Q: What kind of surface does the binder cover on this target, a DUF6673 domain-containing protein?

A: A mostly helical one, rich in acidic side chains, with some basic, polar and hydrophobic ones among them. The structures and binding changes described here all come from computation, and none is an experimental observation.

Q: The binder is a 118-residue nanobody, numbered sequentially along its chain, as is the target.

The target is: MEININGALFNLNVFEANQAQRLVESYKYVAEEAEKAQGKSLPEQINIQCEAVKVAFDSVFGEGAGTAVCGYENDLMKCVDAYTKLCEEKDRQEQMMNEKTNRLLSMYADDQEQVIEEKVTPLLSVQE

The starting nanobody is: QVQLVETGGGLVQPGGSLKLSCAASGSISRFMVVGWYRQAPGKQRELVATMPSSGYTYSEDSVKGRFTISRDNAKNTVYLQMNSLKPEDTAVYYCNAKSFPDGREEYWGQGTQVTVSS

Computed backbone of the complex, before any changes:
């Protein structure tokens, strides 16, 4: 799916295996860097977190993506905004997948609905 | 497959300096983050310094102002300049490189010993 983040266009599919893996690793990296920033001075917190967001975008979309959405400066408001938009699009695609799954389950509706839902739910629980 | 080889460790007196080198068998410009870690006897491996591809440098508080990470992409080498060495800096120092584009690719060197003692 094509998305626009701060004027830069990207293709994102959170349910394509390679990109899903890059997303999971990038979110883990951002979380690790946010934890490293705790207790540091404000300028260090800004630099650590902004650089983490830029690395995350470069990892998912390729070299230059982080600078395209965050700029060259370490502006925390701009970087957090870009990262928030990425997370919001991931959530939107997860909701679309949930809707497709529910539609598929309704095609099997009737006597087996409860059993089918339990099987499908565990299979699609990778987003956590 | 990328190999990382550290050199430059040794025995040094307190207050002395060492410069560690980490030579990569492939281009280091493809790595999203390079860094140095250390492990003292009986302790867990700990972060010392990192540099993402942007060139921003981060150093842990225990070494800030004394240790400086740098890289030379033309030589495919990462450096750690270590100044004002203290006995608590005694450890095996490991080079690390991370790439995220094909999943989690993380490479470690075999380490170089740094010993700071009188």
């Amino acid at each position: 799916m094509e998305i626009n983040i701060n004027g830069a266009l990207f293709n994102l599919n959170v349910f394509e295996a390679n990109q899903a893996q890059r997303l999971v690793e990038s979110y883990k990296y951002v979380a690790e860097e946010a934890e490293k920033a705790q207790g540091k001075s404000l300028p260090e917190q800004i630099n650590i977190q902004c650089e983490a967001v830029k690395v995350a975008f470069d990892s998912v979309f390729g070299e230059g993506a982080g600078t395209a959405v965050c700029g060259y400066e370490n502006d925390l408001m701009k970087c957090v905004d870009a990262y928030t938009k990425l997370c919001e699009e991931k959530d939107r695609q997860e909701q679309m997948m949930n809707e497709k799954t529910n539609r598929l389950l309704s095609m099997y509706a009737d006597d087996q609905e409860q059993v089918i839902e339990e099987k499908v739910t565990p299979l699609l629980s990778v987003q956590e | 497959q990328v190999q990382l080889v550290e050199t430059g460790g040794g025995l040094v007196q307190p207050g002395g300096s060492l410069k560690l080198s980490c030579a990569a068998s492939g281009s280091i410009s493809r790595f999203m983050v390079v860094g140095w870690y250390r492990q003292a006897p009986g302790k867990q491996r700990e972060l010392v310094a990192t540099m993402p591809s942007s060139g921003y440098t981060y150093s842990e508080d225990s070494v800030k102002g004394r240790f400086t990470i740098s890289r030379d992409n033309a030589k495919n080498t990462v450096y750690l300049q270590m100044n004002s060495l203290k006995p608590e800096d005694t450890a095996v120092y490991y080079c690390n490189a991370k790439s995220f584009p094909d999943g989690r690719e993380e490479y470690w060197g075999q380490g170089t010993q740094v010993t700071v003692s009188s």

What does the substitution P101K, in the binder's CDR3, do?

A: Predicted binding is improved. The starting design has no reliable placement on the target, whereas this mutant settles with Lys101 just grazing target Gln21 and Arg22. Such light contact hardly explains the gain. Removing proline may free the loop to take a more suitable shape, and a positive charge may suit the acidic surface. This mutant becomes the running best.

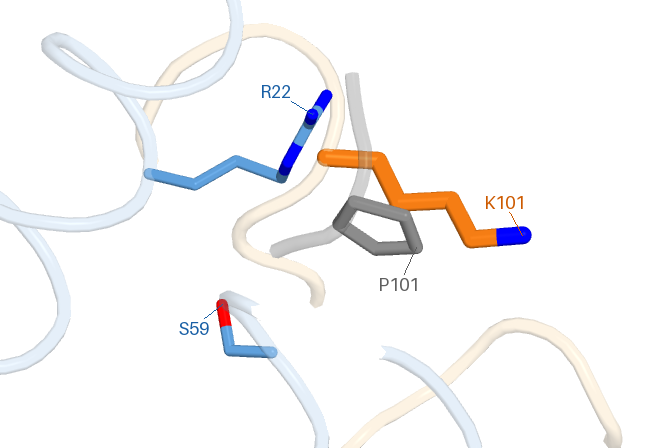
P101K near target Arg22 and Ser59, with the old side chain in gray, the new one in orange and target residues in blue. Here and below, any dashes link polar atoms that lie close in one sampled model; the description keeps to bonds found in a majority of the models.

Q: What about S53K+G103I, in CDR2 and CDR3?

A: Computed binding goes down sharply, and the model can no longer place the binder with confidence. In the running best, binder Ser53 hydrogen-bonds to target Asp58, and Gly103 brushes target Gln21 and Glu25. Lysine complements aspartate in charge but may be too long for that spot, while isoleucine could restrict a loop that needs glycine's flexibility. Either could be responsible, and neither is kept.

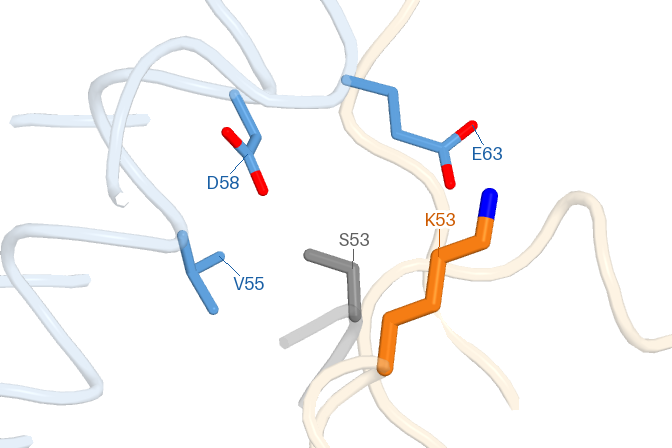
S53K with target Val55, Asp58 and Glu63.

Q: How does S54D+Y58F fare, with both substitutions in CDR2?

A: Predicted binding is greatly reduced, leaving no dependable pose. Binder Ser54 normally hydrogen-bonds to target Glu51, and Tyr58 rests against target Glu44 and Ile48. Aspartate would put a negative charge beside Glu51, which seems more disruptive than removing the tyrosine's hydroxyl, although the pair does not separate the two effects.

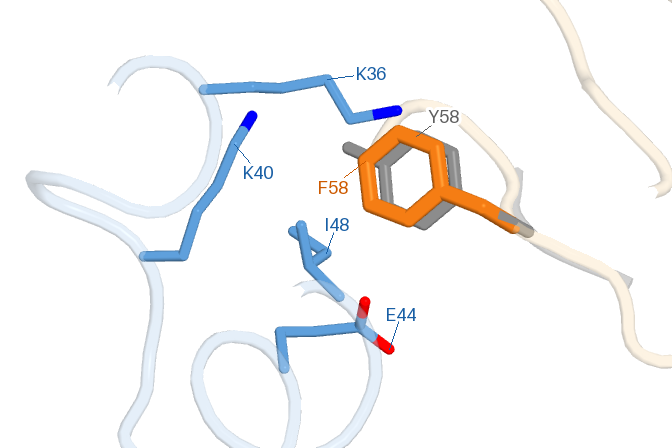
Y58F, laid onto the earlier design's pose, with target Lys36, Lys40, Glu44 and Ile48.

Q: And S54N by itself?

A: There is a large drop in computed binding, again without a settled pose. This time the loss belongs to binder position 54 alone. Asparagine is neutral and can donate hydrogen bonds, so charge repulsion cannot be the whole story here. Serine's small size and the exact reach of its hydroxyl toward target Glu51 probably matter, which would fit the aspartate result too. Ser54 stays.

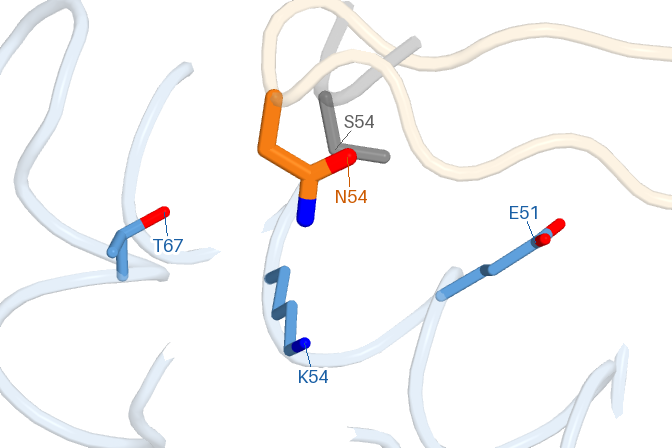
S54N with target Glu51, Lys54 and Thr67.

Q: What happens with P52V+F100N, in CDR2 and CDR3?

A: Predicted binding is strongly reduced, and the binder's position becomes uncertain. In the running best, Pro52 lies against target Glu51, while Phe100 nestles among target Glu25, Tyr29, Val55 and Ser59. A small, polar asparagine would cover that partly hydrophobic patch poorly. That is a plausible cause, but valine may also alter CDR2. Both are dropped.

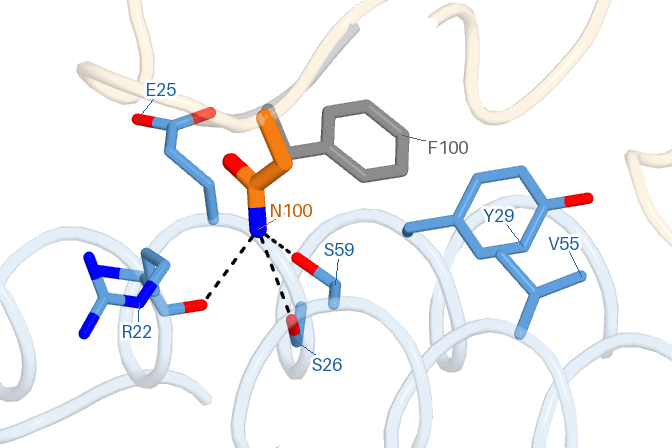
F100N with target Arg22, Glu25, Ser26, Tyr29, Val55 and Ser59.

Q: What comes of S53G+G103D+R104K?

A: Computed binding goes far down, with no trustworthy pose. Glycine removes the binder hydroxyl that bonds to target Asp58, and Asp103 brings negative charge toward target Glu25. Binder Arg104 lies along Glu25 and forms a salt bridge with target Glu32; lysine keeps the charge but lacks arginine's broad, flat tip. Any of the three could contribute, and the running best still carries only P101K.

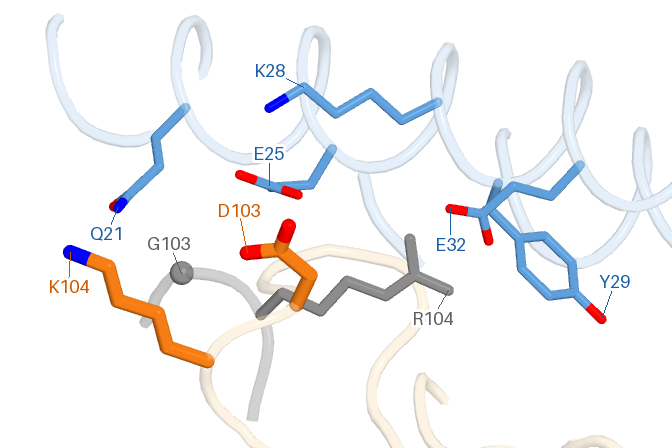
R104K and G103D, laid onto the earlier design's pose, with target Gln21, Glu25, Lys28, Tyr29 and Glu32.

Q: How about M32V+V33F in CDR1, together with Y56Q in CDR2?

A: Predicted binding is reduced by a wide margin, and no convincing placement emerges. All three original binder residues touch the target: Met32 at its Asp58 and Ser59, Val33 at its Tyr29 and Val55, and Tyr56 at its Asn47 and Glu51, with a hydrogen bond to Asn47. Phenylalanine may crowd the space that Val33 fills, and the other two substitutions may give up packing surface. None is kept.

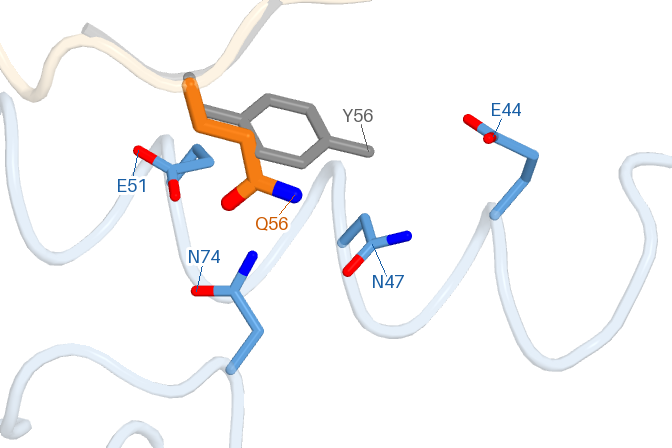
Y56Q, laid onto the earlier design's pose, with target Glu44, Asn47, Glu51 and Asn74.

Q: What is the result of P52Y+Y58L+D102N?

A: Computed binding goes up. Where binder Pro52 meets only target Glu51, Tyr52 packs against both Glu51 and Val55 and hydrogen-bonds to target Glu33. Binder Leu58 keeps the hydrophobic contact with target Ile48 but gives up the one with Glu44. Asn102 makes no lasting contact, whereas Asp102 grazes target Gln21, and the backbone of binder Lys101 gains a hydrogen bond to target Arg22. The tyrosine's ring and hydroxyl seem well matched to this mixed surface, though credit cannot be divided yet. All three enter the running best.

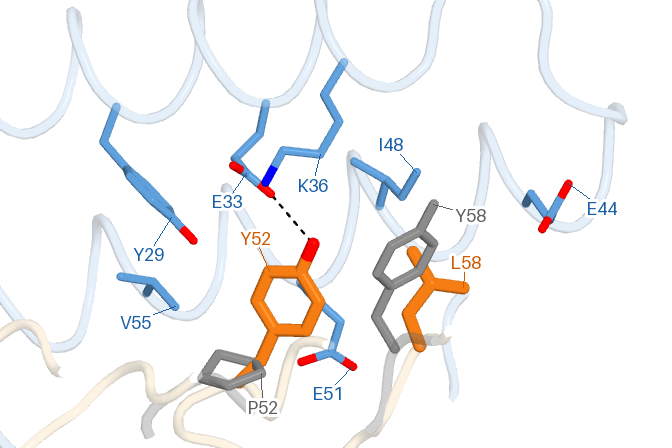
P52Y and Y58L with target Tyr29, Glu33, Lys36, Glu44, Ile48, Glu51 and Val55.

Q: What does Y52P+L58Y do, restoring two original residues while retaining Asn102?

A: Predicted binding is reduced. Binder Pro52 loses the hydrogen bond to target Glu33 and the contact with Val55, and the backbone bond from Lys101 to target Arg22 disappears. Binder Tyr58 regains target Glu44 and Phe100 picks up target Glu25, apparently without compensating. So Tyr52 and Leu58 help as a pair and both stay, though their individual shares remain unknown.

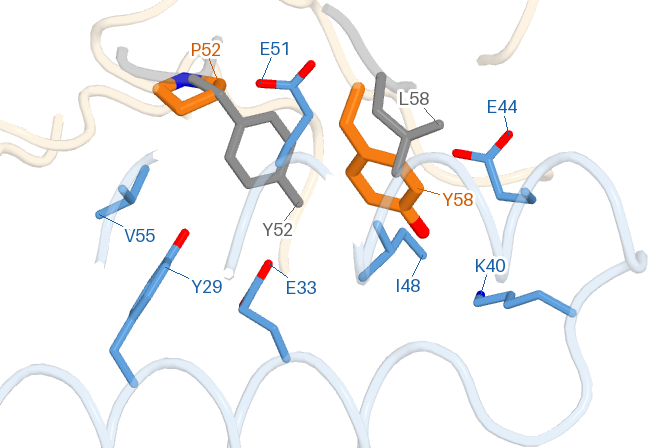
Y52P and L58Y with target Tyr29, Glu33, Lys40, Glu44, Ile48, Glu51 and Val55.

Q: And S53D+Y56A, both in CDR2?

A: Computed binding goes down. Binder Asp53 faces target Asp58, replacing a hydrogen bond with two nearby negative charges. Ala56 only skims target Glu51 and loses the tyrosine's bond and packing with target Asn47. The disturbance spreads: binder Tyr52 and Ser54 lose their hydrogen bonds, and Phe100 leaves target Ser59. Binder Leu58 now touches target Asn47 and Asp61 touches target Glu44, but binder Glu60 also comes close to that like-charged glutamate. Repulsion and lost packing probably both contribute, and the mutant is set aside.

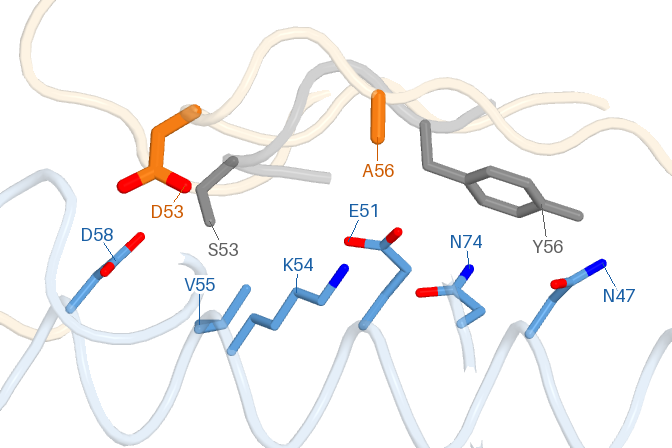
Y56A and S53D with target Asn47, Glu51, Lys54, Val55, Asp58 and Asn74.

Q: Where does Y52P+L58R+K98L lead?

A: To greatly reduced predicted binding. Binder Pro52 again gives up target Glu33 and Val55, while Arg58 still lies against target Ile48. In CDR3, Leu98 reaches target Tyr29, where Lys98 has no persistent contact, and Phe100 gains target Glu25. These contacts do not fully explain so large a loss. A charged side chain beside Ile48, or the removal of Lys98's charge, may add to the cost of losing Tyr52. The running best stands.

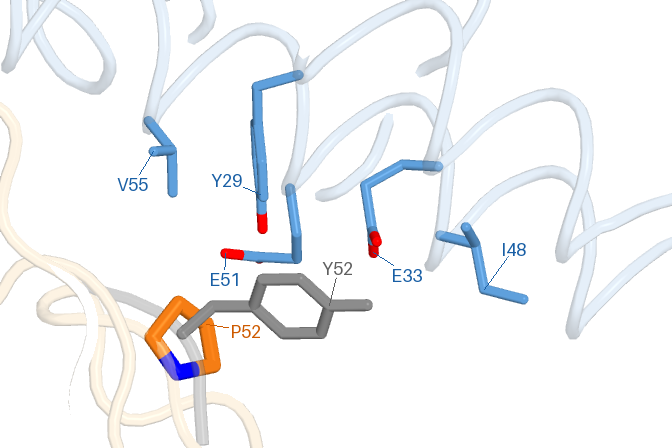
Y52P with target Tyr29, Glu33, Ile48, Glu51 and Val55.

Q: What about V34L alone, in CDR1?

A: Predicted binding is improved. Neither valine nor leucine at this binder position makes a stable contact with the target, so the interface offers no direct explanation. This side chain usually points into a nanobody's core, where leucine might better support the neighboring loop residues. Leu34 joins the running best.

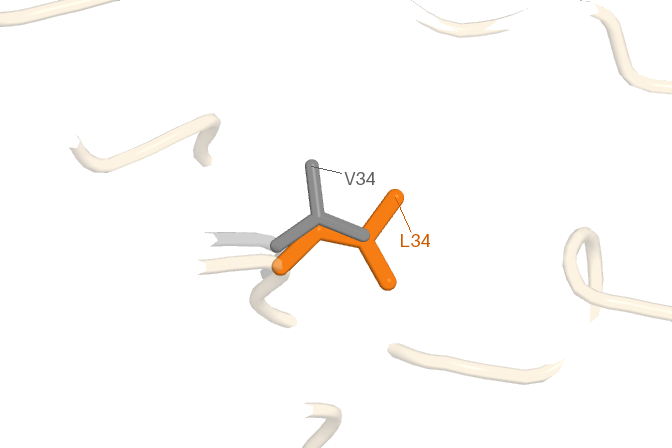
V34L, with no target residue close enough to be drawn.

Q: How does M32A compare?

A: Predicted binding is essentially unchanged. Binder Ala32 touches target Val55 in place of methionine's contacts with Asp58 and Ser59. Binder Val33 and Tyr52 lose Val55, and Ser53 loses its hydrogen bond to Asp58, while binder Leu58 gains target Lys40 and Glu44. The binder seems to shift and trade contacts evenly, which suggests that neither methionine nor the Ser53 bond is indispensable. The substitution is not carried forward.

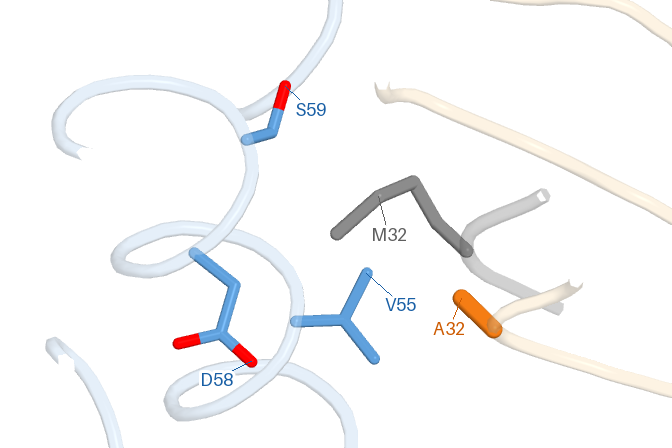
M32A with target Val55, Asp58 and Ser59.

Q: What does M32L+E106D give, in CDR1 and CDR3?

A: Computed binding goes up. Binder Leu32 retains methionine's contacts with target Asp58 and Ser59 and adds Val55, so its branched hydrophobic side chain appears to fill the site well. Binder position 106 has no regular contact as either glutamate or aspartate. Leucine is the more visible explanation, but an indirect effect of Asp106 is possible. Both go into the running best.

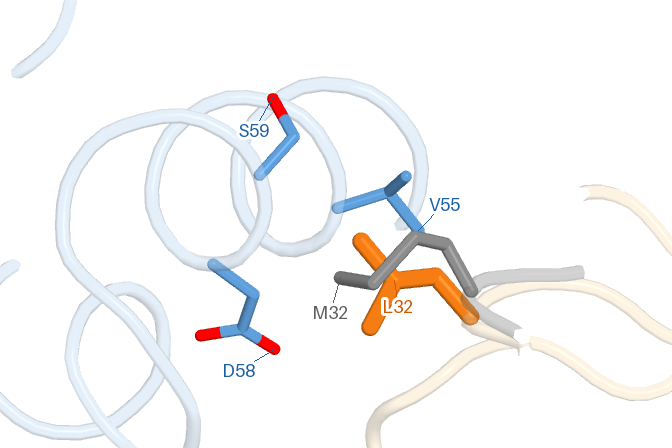
M32L with target Val55, Asp58 and Ser59.

Q: And V33W+R104H?

A: Predicted binding is sharply reduced. Binder Trp33 still touches target Tyr29 but loses Val55, as does neighboring Leu32, suggesting that the large ring displaces the loop. Binder His104, shorter than arginine and mostly neutral, only brushes target Gln21 and Glu25, and the salt bridge to Glu32 is gone. Binder Tyr52 gains some packing against target Glu33, seemingly too little to offset this. Either substitution could drive the loss, and neither is kept.

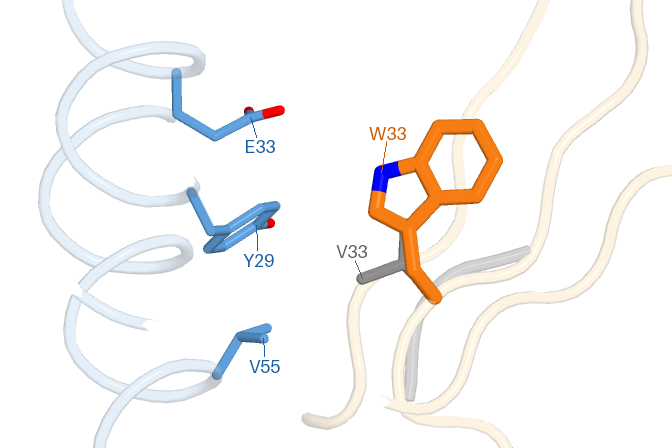
V33W with target Tyr29, Glu33 and Val55.

Q: Which design is best overall?

A: The one carrying M32L+V34L+P52Y+Y58L+P101K+D102N+E106D. Its predicted binding is greatly improved over the start, and its interface is modelled with confidence.

Its sequence is: QVQLVETGGGLVQPGGSLKLSCAASGSISRFLVLGWYRQAPGKQRELVATMYSSGYTLSEDSVKGRFTISRDNAKNTVYLQMNSLKPEDTAVYYCNAKSFKNGREDYWGQGTQVTVSS

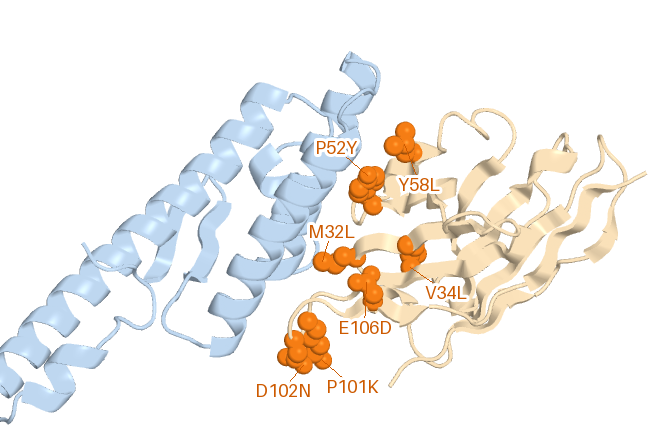
The whole final complex, with the target in pale blue, the binder in pale orange and side chains that differ from the start as orange spheres.

Q: What does this target want from a binder?

A: The predictions favor hydrophobic cover around target Tyr29 and Val55, supplied by binder Leu32, a compact Val33 and the rings of Tyr52 and Phe100, with Leu58 against target Ile48. Around that, they favor neutral hydroxyls: binder Tyr52 to target Glu33, Ser53 to Asp58, Ser54 to Glu51 and Tyr56 to Asn47. Binder Arg104 supplies a long, positive side chain for target Glu32, and the Lys101 backbone bonds to target Arg22. Leu34 appears to help indirectly.

The framework also takes part. Binder Leu47 rests on target Lys36, and binder Glu60 and Lys64 form salt bridges with target Lys40 and Glu44, respectively, although binder Asp61 remains near the like-charged Glu44. None of these binder positions is varied, so their value is untested.

The predictions argue most directly against replacing binder Ser54, even with asparagine. With less certainty, since these substitutions come in combinations, they disfavor acidic side chains facing the target's carboxylates, bulky rings at binder position 33, loss of the aromatics at 52, 56 and 100, and shorter replacements for Arg104.